# Swaps in a minibinder against arginase

The target is arginase from unclassified Candidatus Gracilibacteria, possibly a single domain of it.

Target sequence: MYKSLYHFTQNLGNNALSYDERAKILGKNPSLVIPKRIFGTIDDVRISEKNMVFEEVENGKLKSCFGLENFVNISFPNLPEIIVFDNHNHALFFWCEAIQGGILEPNFELIHIDEHSDLWANENIFDPSQIANLEYVWDFTNFSCNVGNYIVPAIRAGIVGKMIRIENEFQLNENLDYTPAKNSVLNLDLDFFSPDLSHIDDNKKIACIKNLLKKVKYVTICTSPYFIEQGRALTILRRIITEITTEQN

Starting binder: RTYHAVYAGQAEDFIFIFDLFEDDDGRFAFDVDVYNNGERETFVVDLPVDSLEDATNDVVADAILEAVQRVLPDAEYAVSVDDDGQVDVERIR

This is the structural model for those sequences.
Amino acid sequence: MYKSLYHFTQNLGNNALSYDERAKILGKNPSLVIPKRIFGTIDDVRISEKNMVFEEVENGKLKSCFGLENFVNISFPNLPEIIVFDNHNHALFFWCEAIQGGILEPNFELIHIDEHSDLWANENIFDPSQIANLEYVWDFTNFSCNVGNYIVPAIRAGIVGKMIRIENEFQLNENLDYTPAKNSVLNLDLDFFSPDLSHIDDNKKIACIKNLLKKVKYVTICTSPYFIEQGRALTILRRIITEITTEQN
Amino acid sequence: RTYHAVYAGQAEDFIFIFDLFEDDDGRFAFDVDVYNNGERETFVVDLPVDSLEDATNDVVADAILEAVQRVLPDAEYAVSVDDDGQVDVERIR
Repeated sequence: MYKSLYHFTQNLGNNALSYDERAKILGKNPSLVIPKRIFGTIDDVRISEKNMVFEEVENGKLKSCFGLENFVNISFPNLPEIIVFDNHNHALFFWCEAIQGGILEPNFELIHIDEHSDLWANENIFDPSQIANLEYVWDFTNFSCNVGNYIVPAIRAGIVGKMIRIENEFQLNENLDYTPAKNSVLNLDLDFFSPDLSHIDDNKKIACIKNLLKKVKYVTICTSPYFIEQGRALTILRRIITEITTEQN
Repeated sequence: RTYHAVYAGQAEDFIFIFDLFEDDDGRFAFDVDVYNNGERETFVVDLPVDSLEDATNDVVADAILEAVQRVLPDAEYAVSVDDDGQVDVERIR
């Protein structure tokens, strides 16, 4: 599970929104991949020139997105563990991995910072007896979810217990000094910094994120290749990590 | 029962999951699961249609609003459902 690069062999890749439309245009299986996970530092988070991780149909045309070279698990002495990946549905796997590893308990508080709610319907039911079965979780994450519908199965299965949404300026202002539960996850989509939300000051967004990073038990961060330019996403991420590690000293 | 669709939305700290079903008598309804702080409440909201074709986005939105108002009677909400089946719940008072 995330131990090597995975090549999709069928048009059911979970990192796209328009599976059937995409298959019609291609006339074949997609060339999508799932990167492996490494343990490293912020300097190991790099845009790939080869890993196509997301495809969508826009105005009858195929749009393909490159993602990360690797997913990167980053550890700090006095901060929660951080996992950085490209498409947001991968968060479901890493939540279950953290539960299996004893870092996180089921029924955790999810603080979701994103341009989107990711509360889209999913007709696939996650088997709650399988939360610690990472082969099952990897399969469900990558074949039964897309980037917008991974949270509903997690709520039904008792993985996520409460959700705090920060998707707009009003919600950001309400939660600037929020104190999360002890058993909590910051689930950050870097598309919160996309041009669509440019009316919200980046400094305010980052202040909220840094407050939560100091307090939550675990952190999942997606770079969201379809929804934000990856150079900007990584610039923001590096700024957040640099500031939080400098301030801890 | 025959299940046709799933909808999900949030109002305040409550997450609602709606499973649209048709029973053996041909009636349509939602099984509603409401989640708050890991606690689940369940109930049924009838959908006043005679066929699945008549379960339009507006009819579905009205049934979703009924569920939200049952759980959160002290506020007013507007509910919409778009062509992708995504639910928006907005507090208006």

Every structure here is computed, and each reported effect rests on a prediction of the interface rather than a measurement.

## The binder's first strand and its neighbours

Trial 1 makes the swaps A8E+N36M in the binder. The predicted grip of this variant on the target loosens sharply. In the starting design, A8 on the first strand only grazes the target's L119 and V152, and N36 on the third strand just reaches the target's G161. The variant cannot be placed on the target with confidence. A charged glutamate may sit poorly beside two nonpolar side chains, but its effect cannot be separated from that of N36M. The starting design remains the parent sequence.

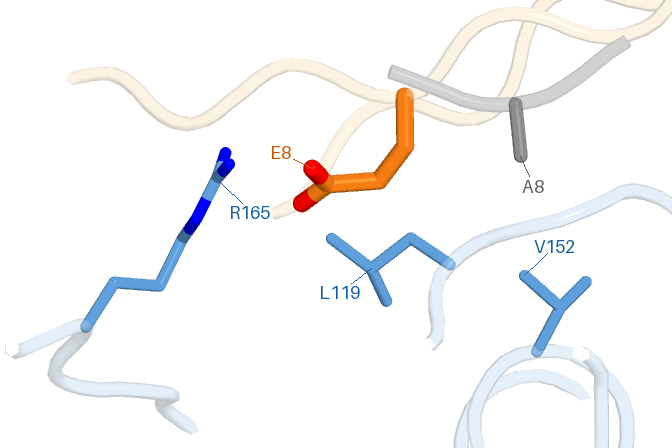
A8E, with the old side chain in gray, the new one in orange and the target's L119, V152 and R165 in blue. Throughout, dashed lines are the polar contacts of just the one model drawn; only those that persist from model to model count as bonds in the text.

Trial 2 tests V6S+Q10E, both on the first strand. This variant is predicted to lose affinity. The binder's V6 rests against the target's A121, while its Q10 hydrogen-bonds to the backbone of target M163 and lies along R165. No reliable binding geometry emerges after the swaps. Serine offers less nonpolar surface than valine, and glutamate lacks the amide group that lets glutamine donate a hydrogen bond, so either change could be responsible. Neither is kept.

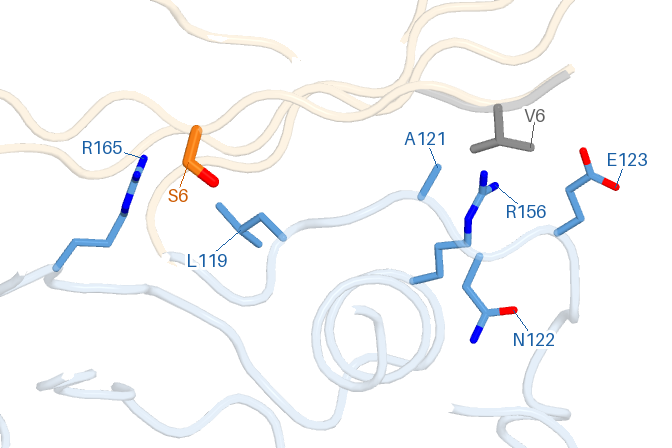
V6S, with the variant laid onto the parent's pose, near target L119, A121, N122 and E123.

Trial 3 combines Y7A+D19E. Relative to the parent sequence, the pair likely makes a tighter binder, according to the prediction. Binder position 7 only brushes the target's A121, whether it holds tyrosine or alanine. On the second strand, E19 keeps the salt bridge that D19 makes with the target's R156. The longer glutamate might meet the arginine at a more comfortable angle, but the contacts are unchanged and do not show which swap helps. Both go into the parent sequence.

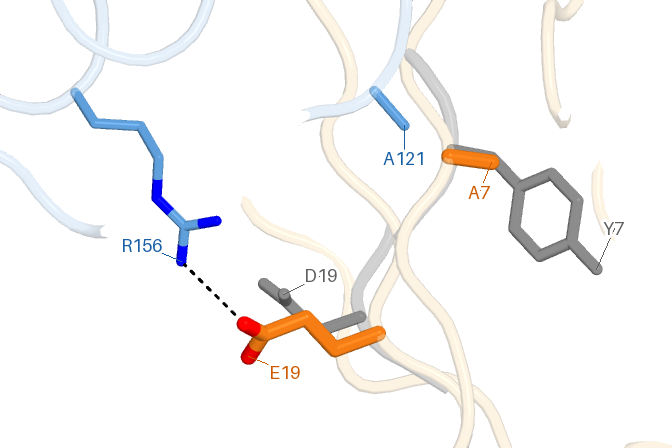
D19E and Y7A, shown with target R156 and A121.

## The surface facing the target's V152, I155 and R156

Trial 4 introduces A8L+Y35E. Predicted affinity after these swaps stands far below that of the parent sequence. The binder's Y35, on the third strand, lies against I155 and R156 in a helical part of the target, and A8 is barely in reach of target L119 and V152. The variant's position on the target is uncertain. Glutamate could in principle pair with R156, but it cannot cover I155 as an aromatic ring does. Leucine suits the nonpolar neighbours of position 8, yet may be too large there. Both swaps are dropped.

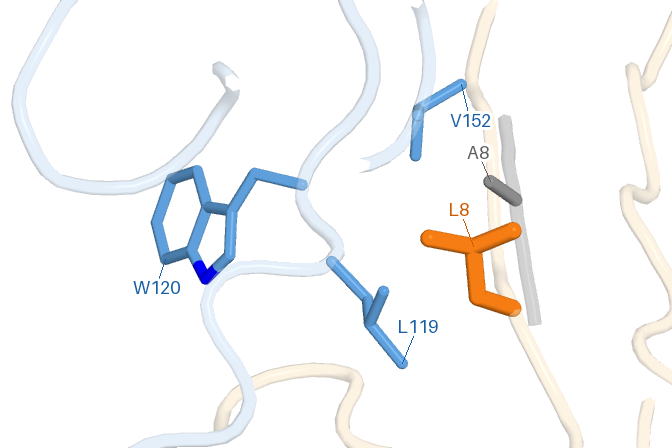
A8L, shown with target L119, W120 and V152.

Trial 5 pairs I15E+Y35V. Under these swaps, the interface is expected to become much weaker. In the parent sequence, the binder's I15 on the second strand and Y35 on the third both lean on the target's I155, and Y35 also meets R156. The variant yields no trustworthy complex. Putting a charge at one position and a shorter side chain at the other plausibly strips away the nonpolar cover around I155. The parent sequence is unchanged.

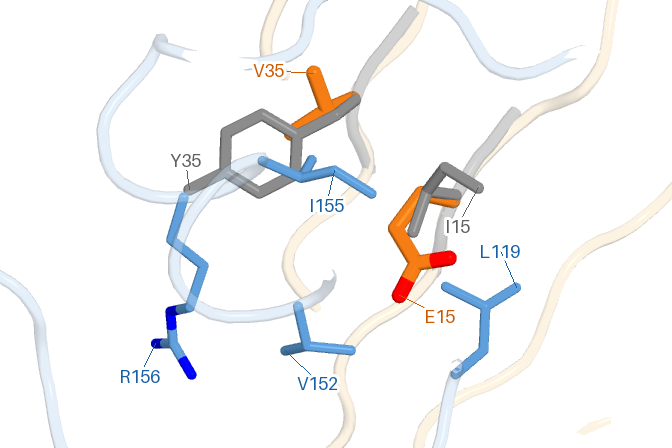
I15E and Y35V, with the variant laid onto the parent's pose, beside target L119, V152, I155 and R156.

Trial 6 changes the second strand with I17H+E19L. The modelled grip on the target slackens greatly. Beforehand, the binder's I17 sits against target V152 and R156, and its E19 pairs with the charge of that same arginine. Afterwards, the binder has no well-defined placement. Leucine cannot form a salt bridge, and histidine is flatter and more polar than isoleucine, so the pair probably disturbs both the ionic and the nonpolar contact with R156. Neither swap is carried forward.

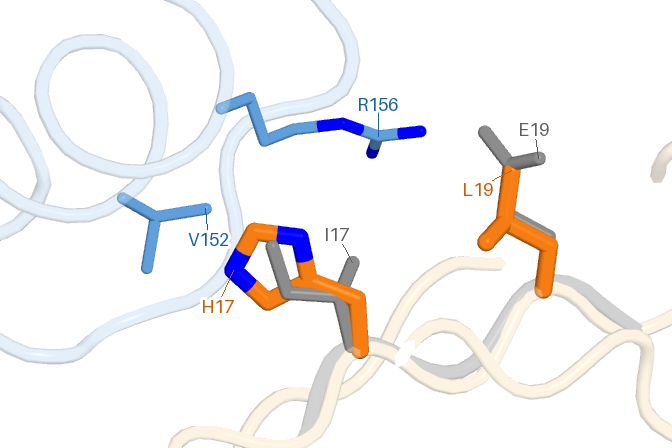
I17H and E19L, with the variant laid onto the parent's pose, beside target V152 and R156.

## Binder positions 6, 7 and 80

Trial 7 is the single swap V6M. This variant gains a great deal of predicted affinity. In the parent sequence, the binder's V6 contacts A121 and E123 in a loop of the target. M6 keeps those contacts and also lies against N122 between them. Methionine is longer than valine, unbranched and flexible, which probably lets it follow the loop and bury more surface. Since nothing else changes, the gain belongs to this swap, and M6 joins the parent sequence.

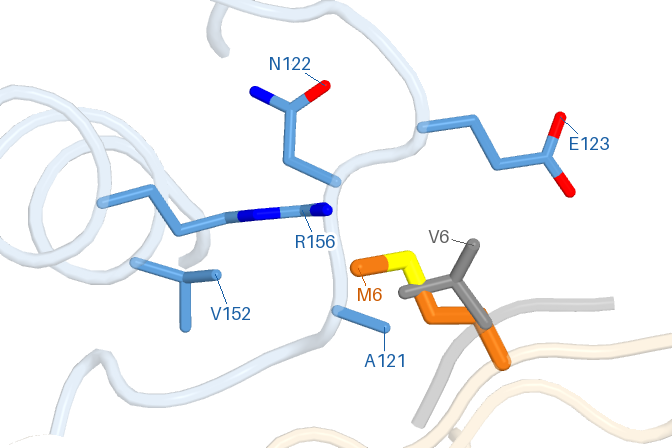
V6M, shown with target A121, N122, E123, V152 and R156.

Trial 8 applies A7Y+S80R, restoring the original tyrosine at position 7. The prediction is that this likely makes the binder tighter than the parent sequence. Y7 merely skims the target's A121, as A7 does, and binder position 80 on the fifth strand makes no lasting contact with the target as either serine or arginine. The contacts do not explain the gain. An indirect effect on the binder's own sheet is possible, but neither swap can be credited alone. Both are kept.

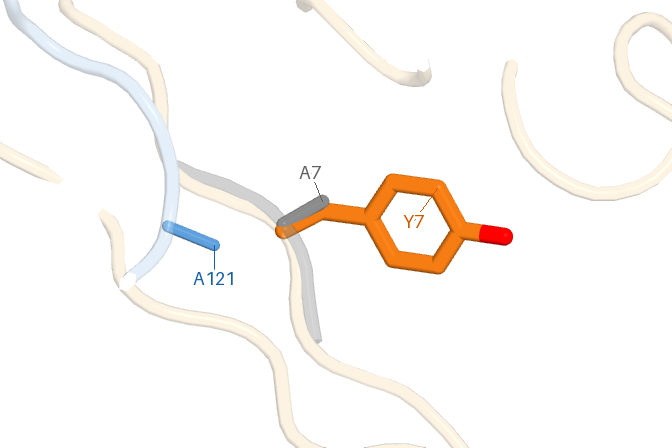
A7Y, shown with target A121.

## The second strand and the loop after the third

Trial 9 tries I15F+I17V. Computed affinity falls well short of that of the parent sequence. The binder's I15 normally meets target I155, and its I17 meets V152 and R156, but this variant has no dependable docked arrangement. Both replacements are nonpolar, which suggests that hydrophobicity alone is not enough here. Phenylalanine may crowd the surface, or valine may leave a gap. The isoleucines stay.

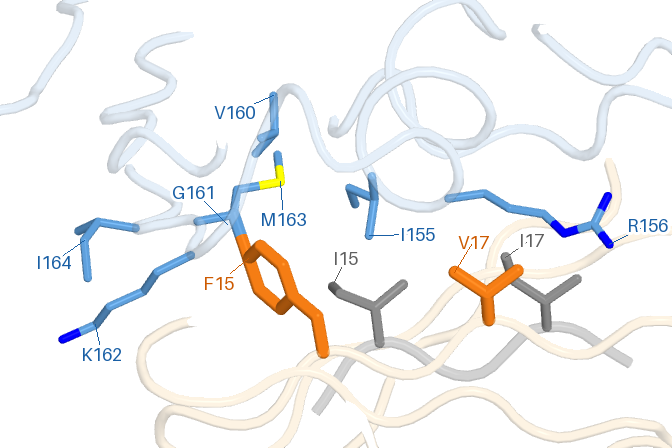
I15F and I17V, shown with target I155, R156 and the stretch from V160 to I164.

Trial 10 makes I15M+N37Q. The modelled interface becomes much weaker. The binder's M15 keeps the contact that I15 has with target I155 and also reaches L119. In the binder's loop, Q37 preserves the backbone-to-backbone hydrogen bond with target G161, but loses the bond that the backbone of N37 makes to target N107. The longer side chain may shift the loop, or methionine may fit less well than isoleucine despite its extra reach. An added contact is no guarantee of a better prediction, and both swaps are discarded.

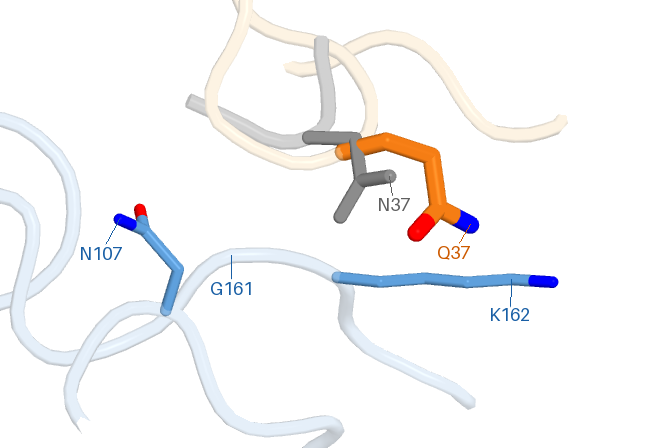
N37Q, shown with target N107, G161 and K162.

## The first and third strands and the adjoining loop

Trial 11 tests Y7H alone. The binder's predicted grip on the target loosens. Like Y7, H7 has only a glancing contact with the target's A121, so the contacts offer no explanation. Tyrosine generally favors β-strands more than histidine does, and it may better support the strand carrying M6 and Q10. That idea is tentative, since alanine at this position is part of a favorable pair in trial 3. Y7 is retained.

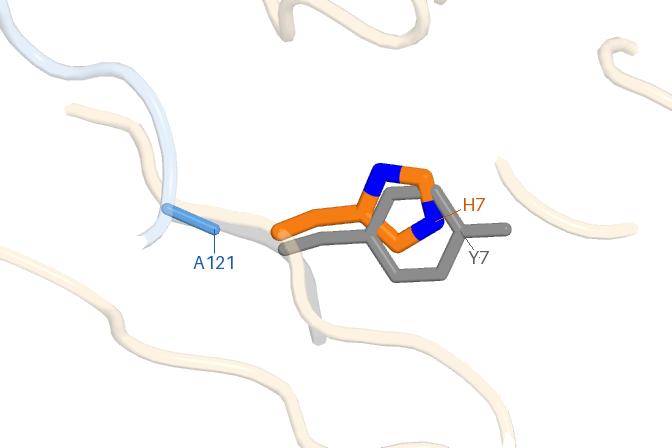
Y7H, shown with target A121.

Trial 12 is M6F. This variant is predicted to lose much of its affinity. Where the binder's M6 runs along target A121, N122 and E123, the phenylalanine version cannot be positioned reliably. A broad, rigid ring probably cannot adapt to this loop as a slender chain can, so more nonpolar bulk is not in itself an advantage. The parent sequence keeps M6.

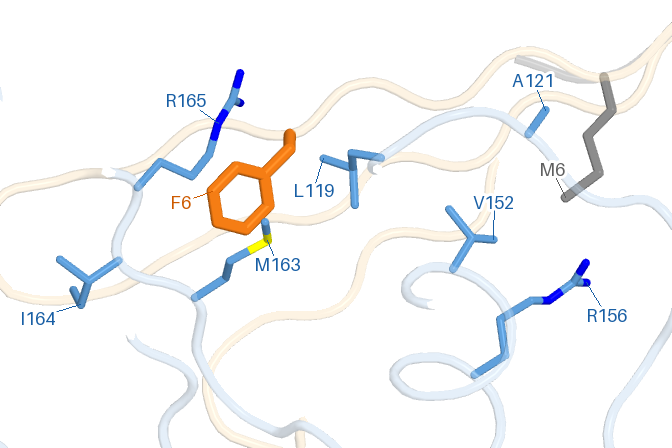
M6F, with the variant laid onto the parent's pose, among target residues including L119, A121, V152 and R156.

Trial 13 combines Y35W+N37S. In the prediction, these swaps likely leave the binder looser than the parent sequence. The binder's W35 contacts target I155 and R156 just as Y35 does. S37 keeps the backbone pairing with target G161 but, like Q37 earlier, loses the hydrogen bond to target N107. The repeated loss suggests that asparagine helps set the shape of the loop, although the larger ring at position 35 could also carry a cost. Neither swap is adopted.

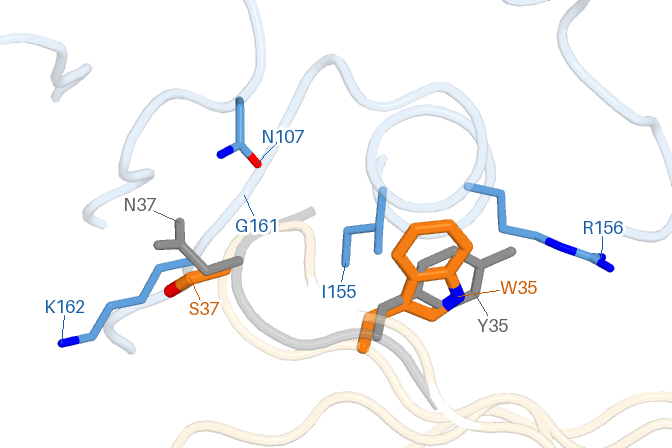
N37S and Y35W, shown with target N107, I155, R156, G161 and K162.

Trial 14 makes M6Q. Expected affinity stands far below that of the parent sequence. The binder's Q6 still touches target A121 and forms a hydrogen bond to the backbone of N122, but it gives up methionine's close fit against N122 and E123. Further along the strand, the binder's Q10 loses its hydrogen bond to target R165. Glutamine is about as long as methionine, so the result suggests that nonpolar character matters here as well as reach. The swap is not kept.

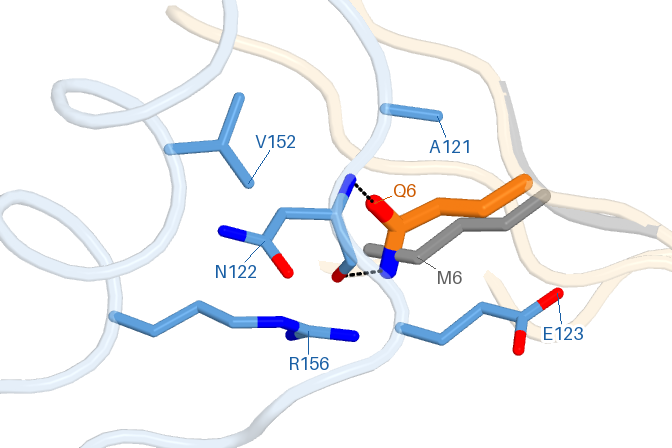
M6Q, shown with target A121, N122, E123, V152 and R156.

## The resulting design

The best design is the one from trial 8. It differs from the start by V6M+D19E+S80R, is predicted to bind far better, and has a confidently modelled interface.

Final binder: RTYHAMYAGQAEDFIFIFELFEDDDGRFAFDVDVYNNGERETFVVDLPVDSLEDATNDVVADAILEAVQRVLPDAEYAVRVDDDGQVDVERIR

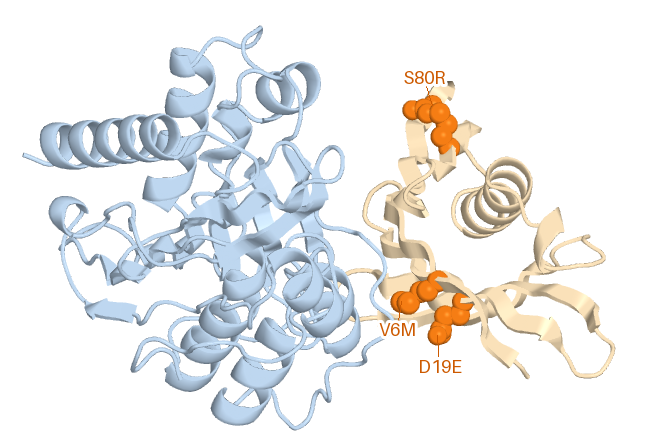
The final complex, with the target in pale blue, the binder in pale orange and the side chains that differ from the start as orange spheres.

## What this target wants from a binder

The clearest preference in the predictions is for a long, flexible, nonpolar side chain at binder position 6, facing the target's loop from A121 to E123. Methionine does much better than valine, phenylalanine or glutamine.

Around target V152, I155 and R156, the predictions favor keeping the binder's I15, I17 and Y35, with acidic E19 and D33 forming salt bridges to R156. Every variant that replaces I15, I17, Y35 or E19 fares worse, though always with two swaps at once, so their individual contributions remain uncertain.

Polar contacts complete the modelled interface. The binder's Q10 hydrogen-bonds to target M163 and R165, and its D13 pairs with K162. The backbone of binder N37 bonds to target G161 and, along with that of G38, to N107. The binder's Q86 lies against target W120 and hydrogen-bonds to it. D13, D33, G38 and Q86 are untested.

The predictions favor tyrosine over histidine at binder position 7, and leaving A8 small and N37 in place, although the evidence for those last two comes from paired swaps. They argue against a rigid ring or a polar side chain at position 6, against new charges facing the target's nonpolar patch, and against giving up the salt bridge from position 19 to the target's R156.